# Editing a minibinder against a Nitrospirota PDZ domain

The target, a PDZ domain-containing protein from Nitrospirota: MRRLFVLFLIGWLAVEAPPAGWLGLTVQELTPQIAMRLGLRVREGVFVAAVQSGSPADRGGIRAGDVLLSLDGKKIATPEALRQEVSKISPGTSIAVTLYRDQRERTVQISVGAPPREAV

The starting binder, 63 residues long: MSLELFEYKGKKFVVFYDDETNDAELYPANGDIVYIEAKTEEELDEKLKEAVEDYPSDKFIRI

Folding the sequences together gives this model.
């Protein structure tokens, strides 16, 4: 009995992944044309093209068409920068995301998730 | 306006759809803006497919 539990725990300890936050967003660079369409004078931010249903972003109130401006007060100007910042955050951590929607800034709280499982 | 990704032949694009008509605005990453007018959803789909033939897929990142 106890030896079987130990072997099972050893298996878990052998698979240690780095922090890898996930939000469930599909994003692109904010183009001048899309910024103009949204009435956004600032050309910096990350355009949200899609939000996965049931994801941390969806539950936190991010919507397609949003422009993400900052993460915990840190300005985010590119999709790559956003991915790097999110990947450093442990799943379960709450973050403040400032975004532009309907010609206004607003801040939402997102509980960061774990990435969808990797196939065996 | 409603935003959706338009996917065709493995390519993806940002499209803004009019809420009251079958009109749309295609925003390829190269900086063009393609305005599309259609009488039906089927005609809009056909026109979008034709319009995107001339563009590479937009680049998206999953986060």
């Amino acid at each position: 009995m106890r030896r079987l539990f130990v072997l099972f725990l050893i298996g878990w300890l052998a698979v240690e992944a780095p922090p890898a936050g996930w939000l469930g967003l599909t994003v692109q660079e904010l183009t001048p044309q899309i910024a103009m369409r949204l009435g956004l004078r600032v050309r910096e931010g990350v355009f949200v093209a899609a939000v996965q249903s049931g994801s941390p972003a969806d539950r936190g109130g991010i919507r397609a068409g949003d422009v993400l401006l900052s993460l915990d007060g840190k300005k985010i100007a590119t999709p790559e920068a956003l991915r790097q910042e999110v990947s450093k955050i442990s799943p379960g951590t709450s973050i403040a995301v400032t975004l532009y929607r309907d010609q206004r800034e607003r801040t939402v709280q997102i509980s960061v998730g774990a990435p969808p499982r990797e196939a065996v | 306006m409603s935003l959706e990704l338009f996917e065709y032949k493995g390519k993806k694009f940002v499209v803004f759809y009019d809420d009251e008509t079958n009109d749309a605005e295609l925003y390829p990453a190269n900086g063009d803006i393609v305005y599309i007018e259609a009488k039906t959803e089927e005609e809009l789909d056909e026109k979008l497919k034709e319009a995107v033939e001339d563009y590479p897929s937009d680049k998206f990142i999953r986060i």

The binder's C-terminal strand pairs with the target backbone at L23–L25 and V27, setting binder I63 against target V27, L82, R83 and V86. Binder L3, L5 and F60 cover a target sheet bearing T26, Q28, F47 and A49, while binder F16, E25 and Y27 meet the helix carrying target Q33, I34 and R37.

All structures and changes in binding here are computed, not measured. Each variant is built on and compared with the best design so far, the parent sequence, which stays the same unless I say otherwise.

## L3W

The L3W variant is expected to bind less strongly. The indole keeps leucine's contacts with target F47 and A49 and reaches A64 and G65. However, binder V14 leaves target F47 and binder G31 loses a backbone hydrogen bond to target Q33, so the bulk may disturb this parent's fit.

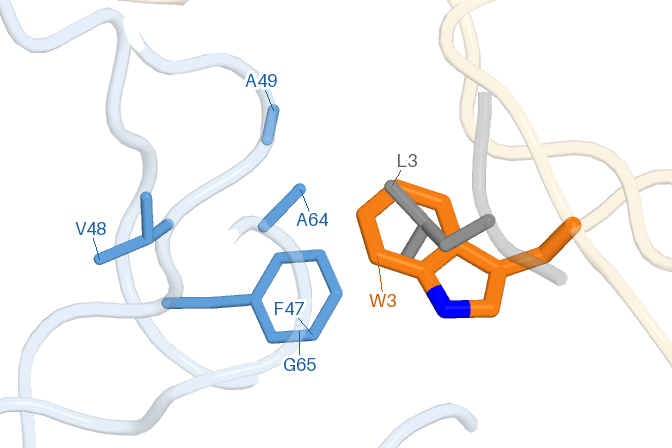
L3W, old side chain gray and new orange, with target F47, A49, A64 and G65 in blue. Only one of the repeated predictions is pictured each time, with dashes for its possible hydrogen bonds; the text follows the consensus of the predictions, so the two can differ.

## L3W, I61V and I63V

Here L3W, I61V and I63V lower predicted binding sharply. Both valines keep the strand pairing, but binder V61 loses target E80 and binder V63 trades target V27 for L23. Since L3W alone costs less, shortening these side chains likely adds to the loss.

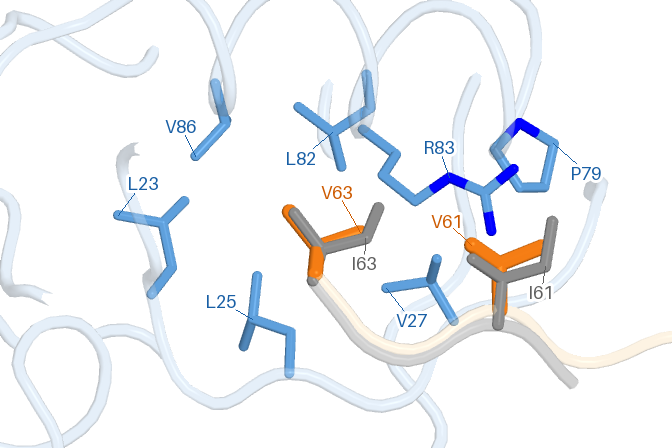
I61V and I63V with target L23, V27, P79, L82 and R83.

## L3M, A29N and F60Y

Combining L3M, A29N and F60Y seems to hurt modelled binding. Binder M3 adds target A64, binder Y60 adds a hydrogen bond to target Q28, and binder position 29 stays peripheral. These contacts do not explain the drop.

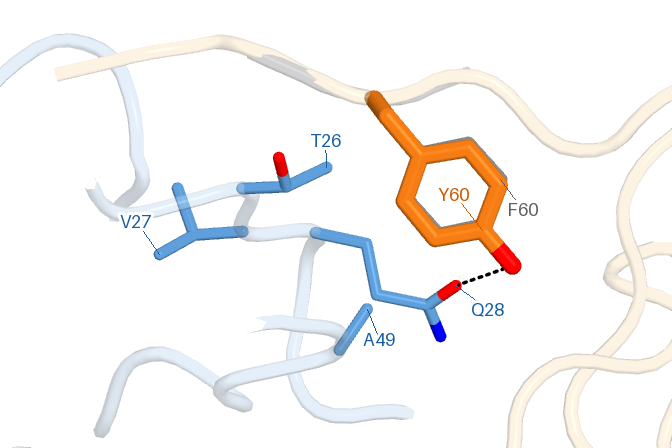
F60Y with target T26, Q28 and A49.

## L5A

The L5A variant is predicted to bind less strongly. Leucine on the binder's first strand rests on target A49, and alanine's methyl appears too short to preserve that hydrophobic contact.

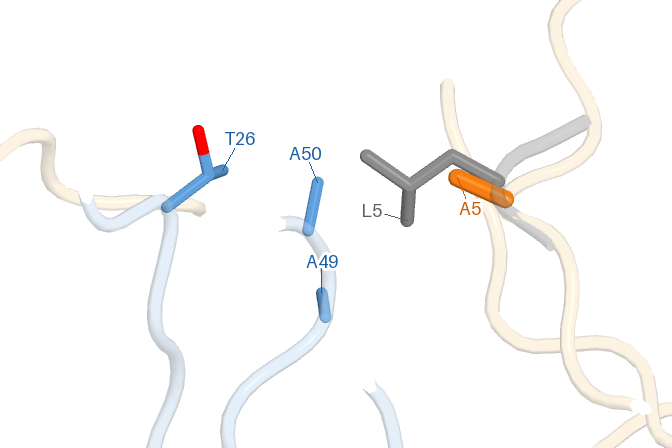
L5A with target T26, A49 and A50.

## I33Y, R62K and I63M

Here I33Y, R62K and I63M lower computed binding. Binder Y33 largely lets go of target Q33, and binder position 62 remains marginal. Binder M63 loses target V27 and V86, so a flexible chain may fill this pocket less well than branched isoleucine.

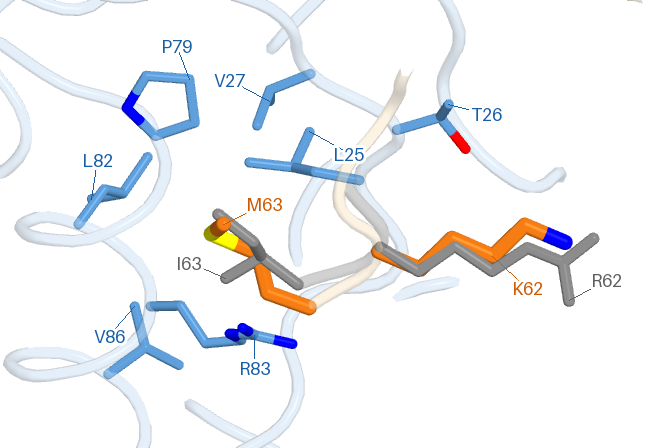
I63M and R62K with target T26, V27, L82, R83 and V86.

## L5M, Y27R and K59E

Together, L5M, Y27R and K59E seem to do little to predicted binding. Binder M5 keeps target A49 and adds T26, while binder E59 remains peripheral. Binder R27 loses target I34 and brings positive charge near R37, but still lies against R37 and Q33 and hydrogen-bonds to the latter's backbone. Gains and losses may cancel.

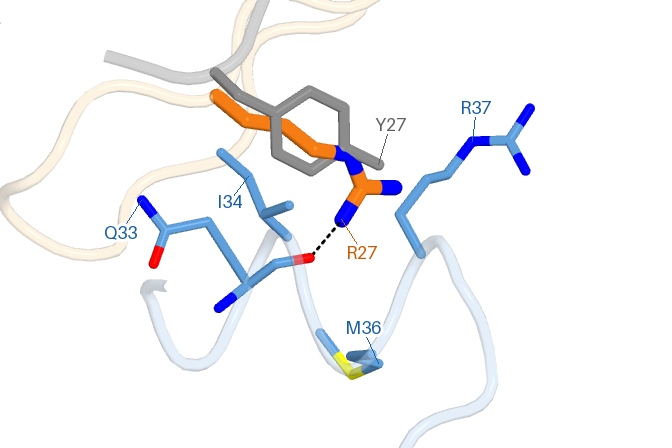
Y27R with target Q33, I34 and R37.

## A29Q

The A29Q variant is predicted to bind more strongly, and becomes the parent sequence. Alanine in this binder loop only grazes target T31, whereas glutamine reaches target Q28. That added contact may outweigh the loss of binder G31's hydrogen bond to target Q33.

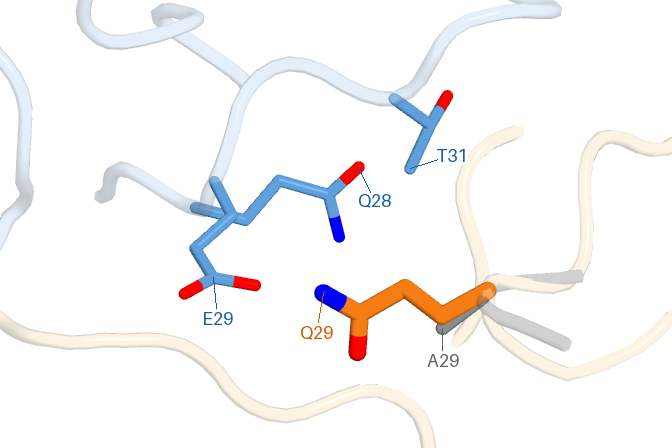
A29Q with target Q28, E29 and T31.

## V14I, Q29H and I63T

Here V14I, Q29H and I63T lower predicted binding. Binder I14 gains target I34, but binder H29 loosens from target Q28. Binder T63 loses target V27, V86 and the backbone bond to L23, as one might expect of a small polar residue in a hydrophobic pocket.

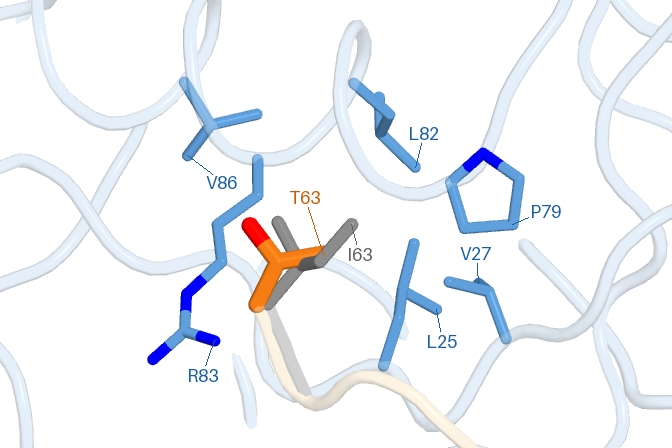
I63T with target L25, V27, L82 and V86.

## Q29N, I61W and I63S

The Q29N, I61W and I63S combination seems to hurt modelled binding. Binder N29 falls short of target Q28, and binder W61 shifts from target E80 and R83 toward V27–E29. Binder S63 keeps its backbone bonds but packs only against target L82, probably underfilling the pocket.

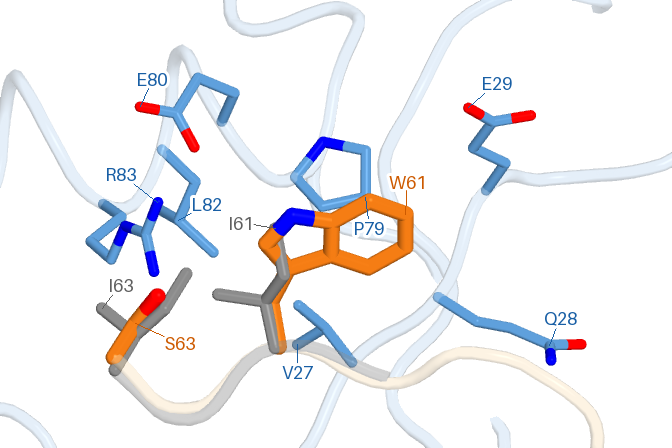
I63S and I61W with target V27, Q28, E29, P79 and L82.

## M1V, Q29S and F60I

The M1V, Q29S and F60I variant is expected to bind less strongly. Binder position 1 stays marginal, binder S29 loses target Q28, and binder I60 misses target A49, which the phenyl ring covered. Either loss could matter.

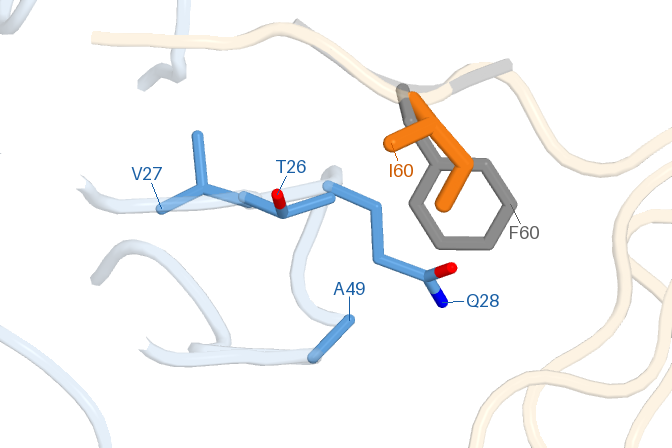
F60I with target T26, Q28 and A49.

## Y27Q, I61D and R62Q

Here Y27Q, I61D and R62Q lower computed binding greatly. Binder Q27 gives up tyrosine's packing along the target helix and its hydrogen bond to R37. Binder D61 swaps packing on target E80 and R83 for a salt bridge to R83, and binder Q62 moves its hydrogen bonding from target R83 to T26. The new polar contacts apparently cannot repay the lost packing.

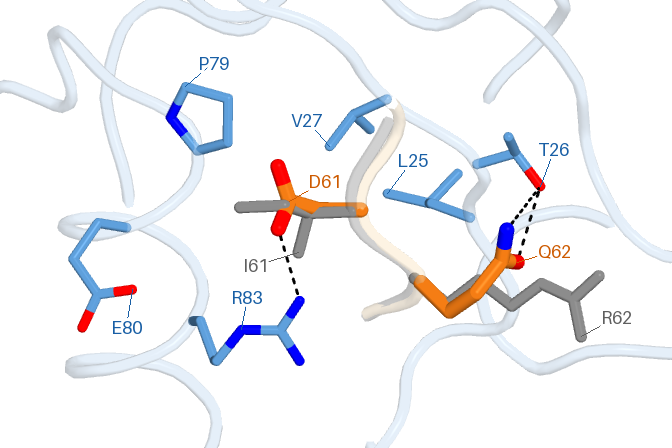
I61D and R62Q with target T26, P79, E80 and R83.

## F16H, Y27L and F60Y

Combining F16H, Y27L and F60Y seems to hurt predicted binding badly. Binder H16 gains a hydrogen bond to target R37, but binder L27 nearly leaves that helix, and binder Y60 keeps target T26 without Q28 or A49. Two broad aromatic contacts shrink at once, a plausible cause.

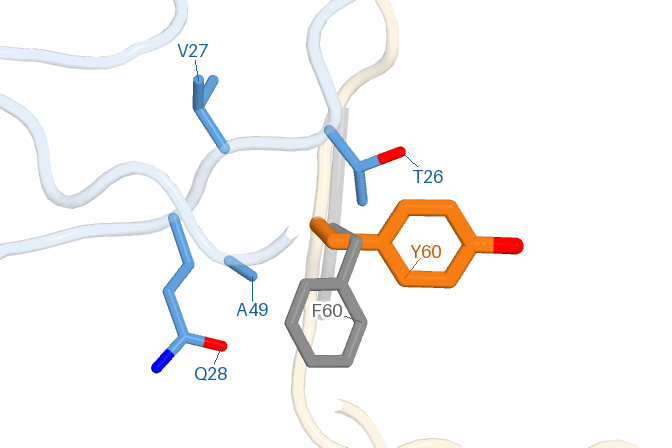
F60Y with target T26, Q28 and A49.

## V14M, F16L and E25L

The V14M, F16L and E25L variant is expected to bind much less strongly. Binder M14 adds target I34 and A49, and binder L16 settles against target R37. Binder L25, however, cannot form glutamate's salt bridge to that arginine. I suspect this loss, though it is not isolated.

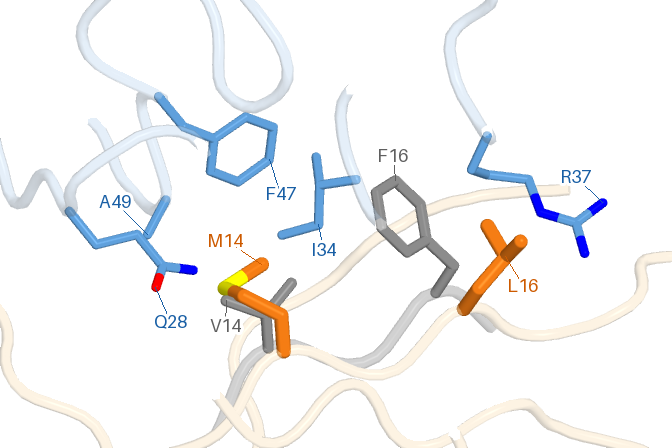
V14M and F16L with target I34, R37, F47 and A49.

## L5W

Here L5W lowers predicted binding steeply. The indole lies against target T26 and abandons A49. Alanine also lost A49 while methionine kept it, suggesting that this spot suits a medium-sized aliphatic chain.

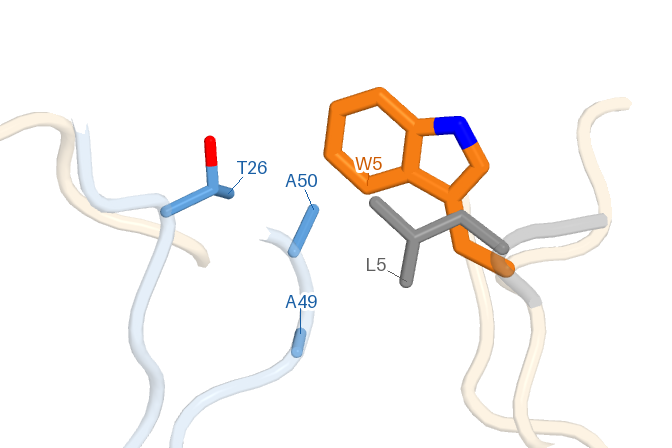
L5W with target T26, A49 and A50.

## K59L

The K59L change seems to do essentially nothing to modelled binding. Both side chains in this binder loop only skim target V27 and Q28, so their chemistry probably matters little.

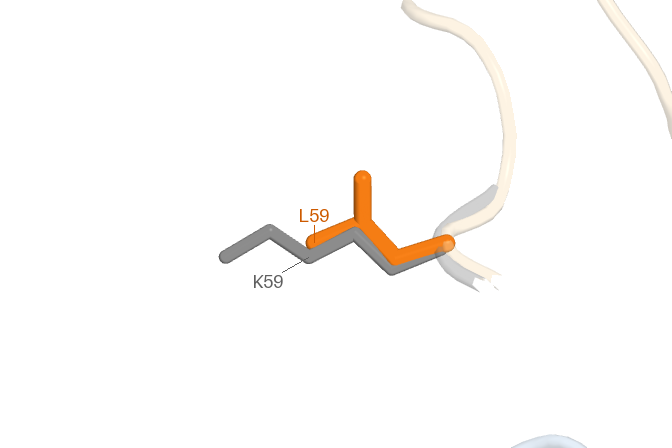
K59L, with no target residue close enough to draw.

## Y27D

The Y27D variant is predicted to bind much less strongly. Aspartate loses the ring's packing on target Q33, I34 and R37 and forms no salt bridge with R37. With the glutamine, leucine and arginine variants, this suggests that lying along the helix matters more than complementing its charge.

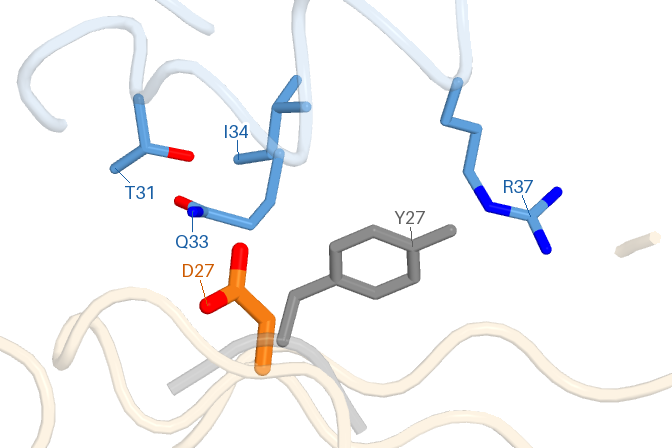
Y27D with target Q33, I34 and R37.

## D58N, I61Y and R62K

Here D58N, I61Y and R62K raise predicted binding, giving a new parent sequence. Binder N58, previously a marginal aspartate, hydrogen-bonds to target Q28. Binder Y61 keeps the strand pairing and the packing on target P79 and E80, and adds a hydrogen bond to E80. These gains may outweigh binder positions 61 and 62 loosening from target R83, and binder Q29 from target Q28.

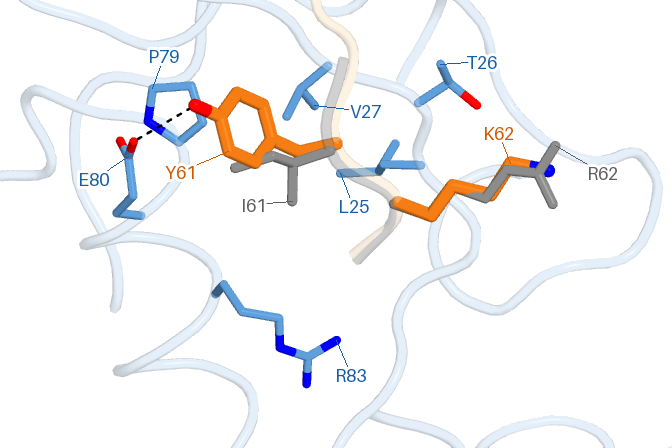
I61Y and R62K with target T26, V27, P79, E80 and R83.

## M1S, L3W and K62E

The M1S, L3W and K62E combination seems to help computed binding, and is carried forward. Binder S1 releases target R37, while binder W3 adds R37, L38 and G65 to leucine's contacts with target F47 and A64. Binder E62, unlike lysine, packs against and hydrogen-bonds to target T26. Tryptophan alone was unfavorable earlier, so either the new context suits it, perhaps through room left by methionine, or the other edits carry the gain.

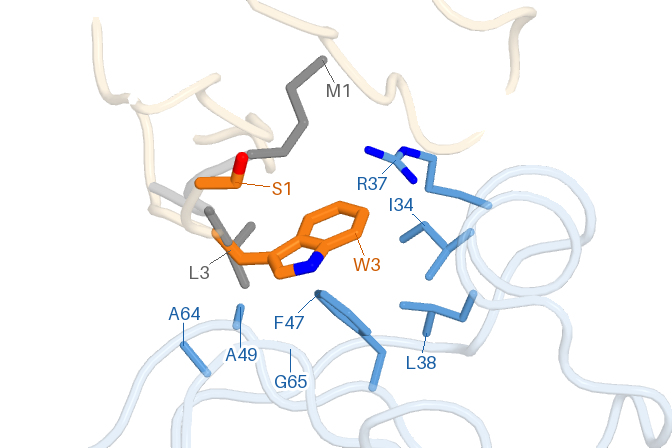
L3W and M1S with target R37, L38, F47, A64 and G65.

## The resulting design

The best design overall carries M1S, L3W, A29Q, D58N, I61Y and R62E. Its modelled interface is confident, and it is predicted to bind far better than the start.

Its sequence: SSWELFEYKGKKFVVFYDDETNDAELYPQNGDIVYIEAKTEEELDEKLKEAVEDYPSNKFYEI

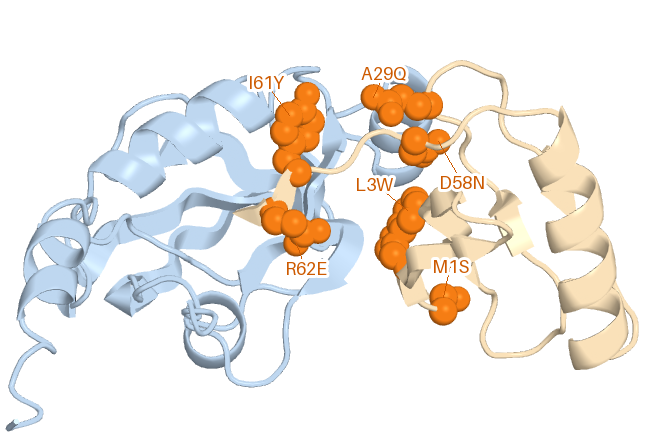
The final complex, target pale blue and binder pale orange, with side chains that differ from the start as orange spheres.

## What this target wants

The predictions favor a C-terminal strand paired with target L23–L25 and V27, ending in isoleucine against target V27, L82, R83 and V86. Every variant replacing binder I63 fares worse, though each carries other edits. Binder Y61 suits target P79 and E80, and polar side chains at binder positions 58 and 62 can hydrogen-bond to target Q28 and T26, although these arrive in groups. Glutamine at binder position 29 helps on its own.

On the target sheet, the predictions favor a medium aliphatic residue at binder position 5 and phenylalanine at 60, both covering target A49. Tryptophan at binder position 3 appears to depend on context. On the target helix, they favor binder Y27 across Q33, I34 and R37, with binder E25 pairing with that arginine.

They argue against very small or bulky residues at binder position 5, short replacements at 27 or 63, and trading broad packing for charge alone.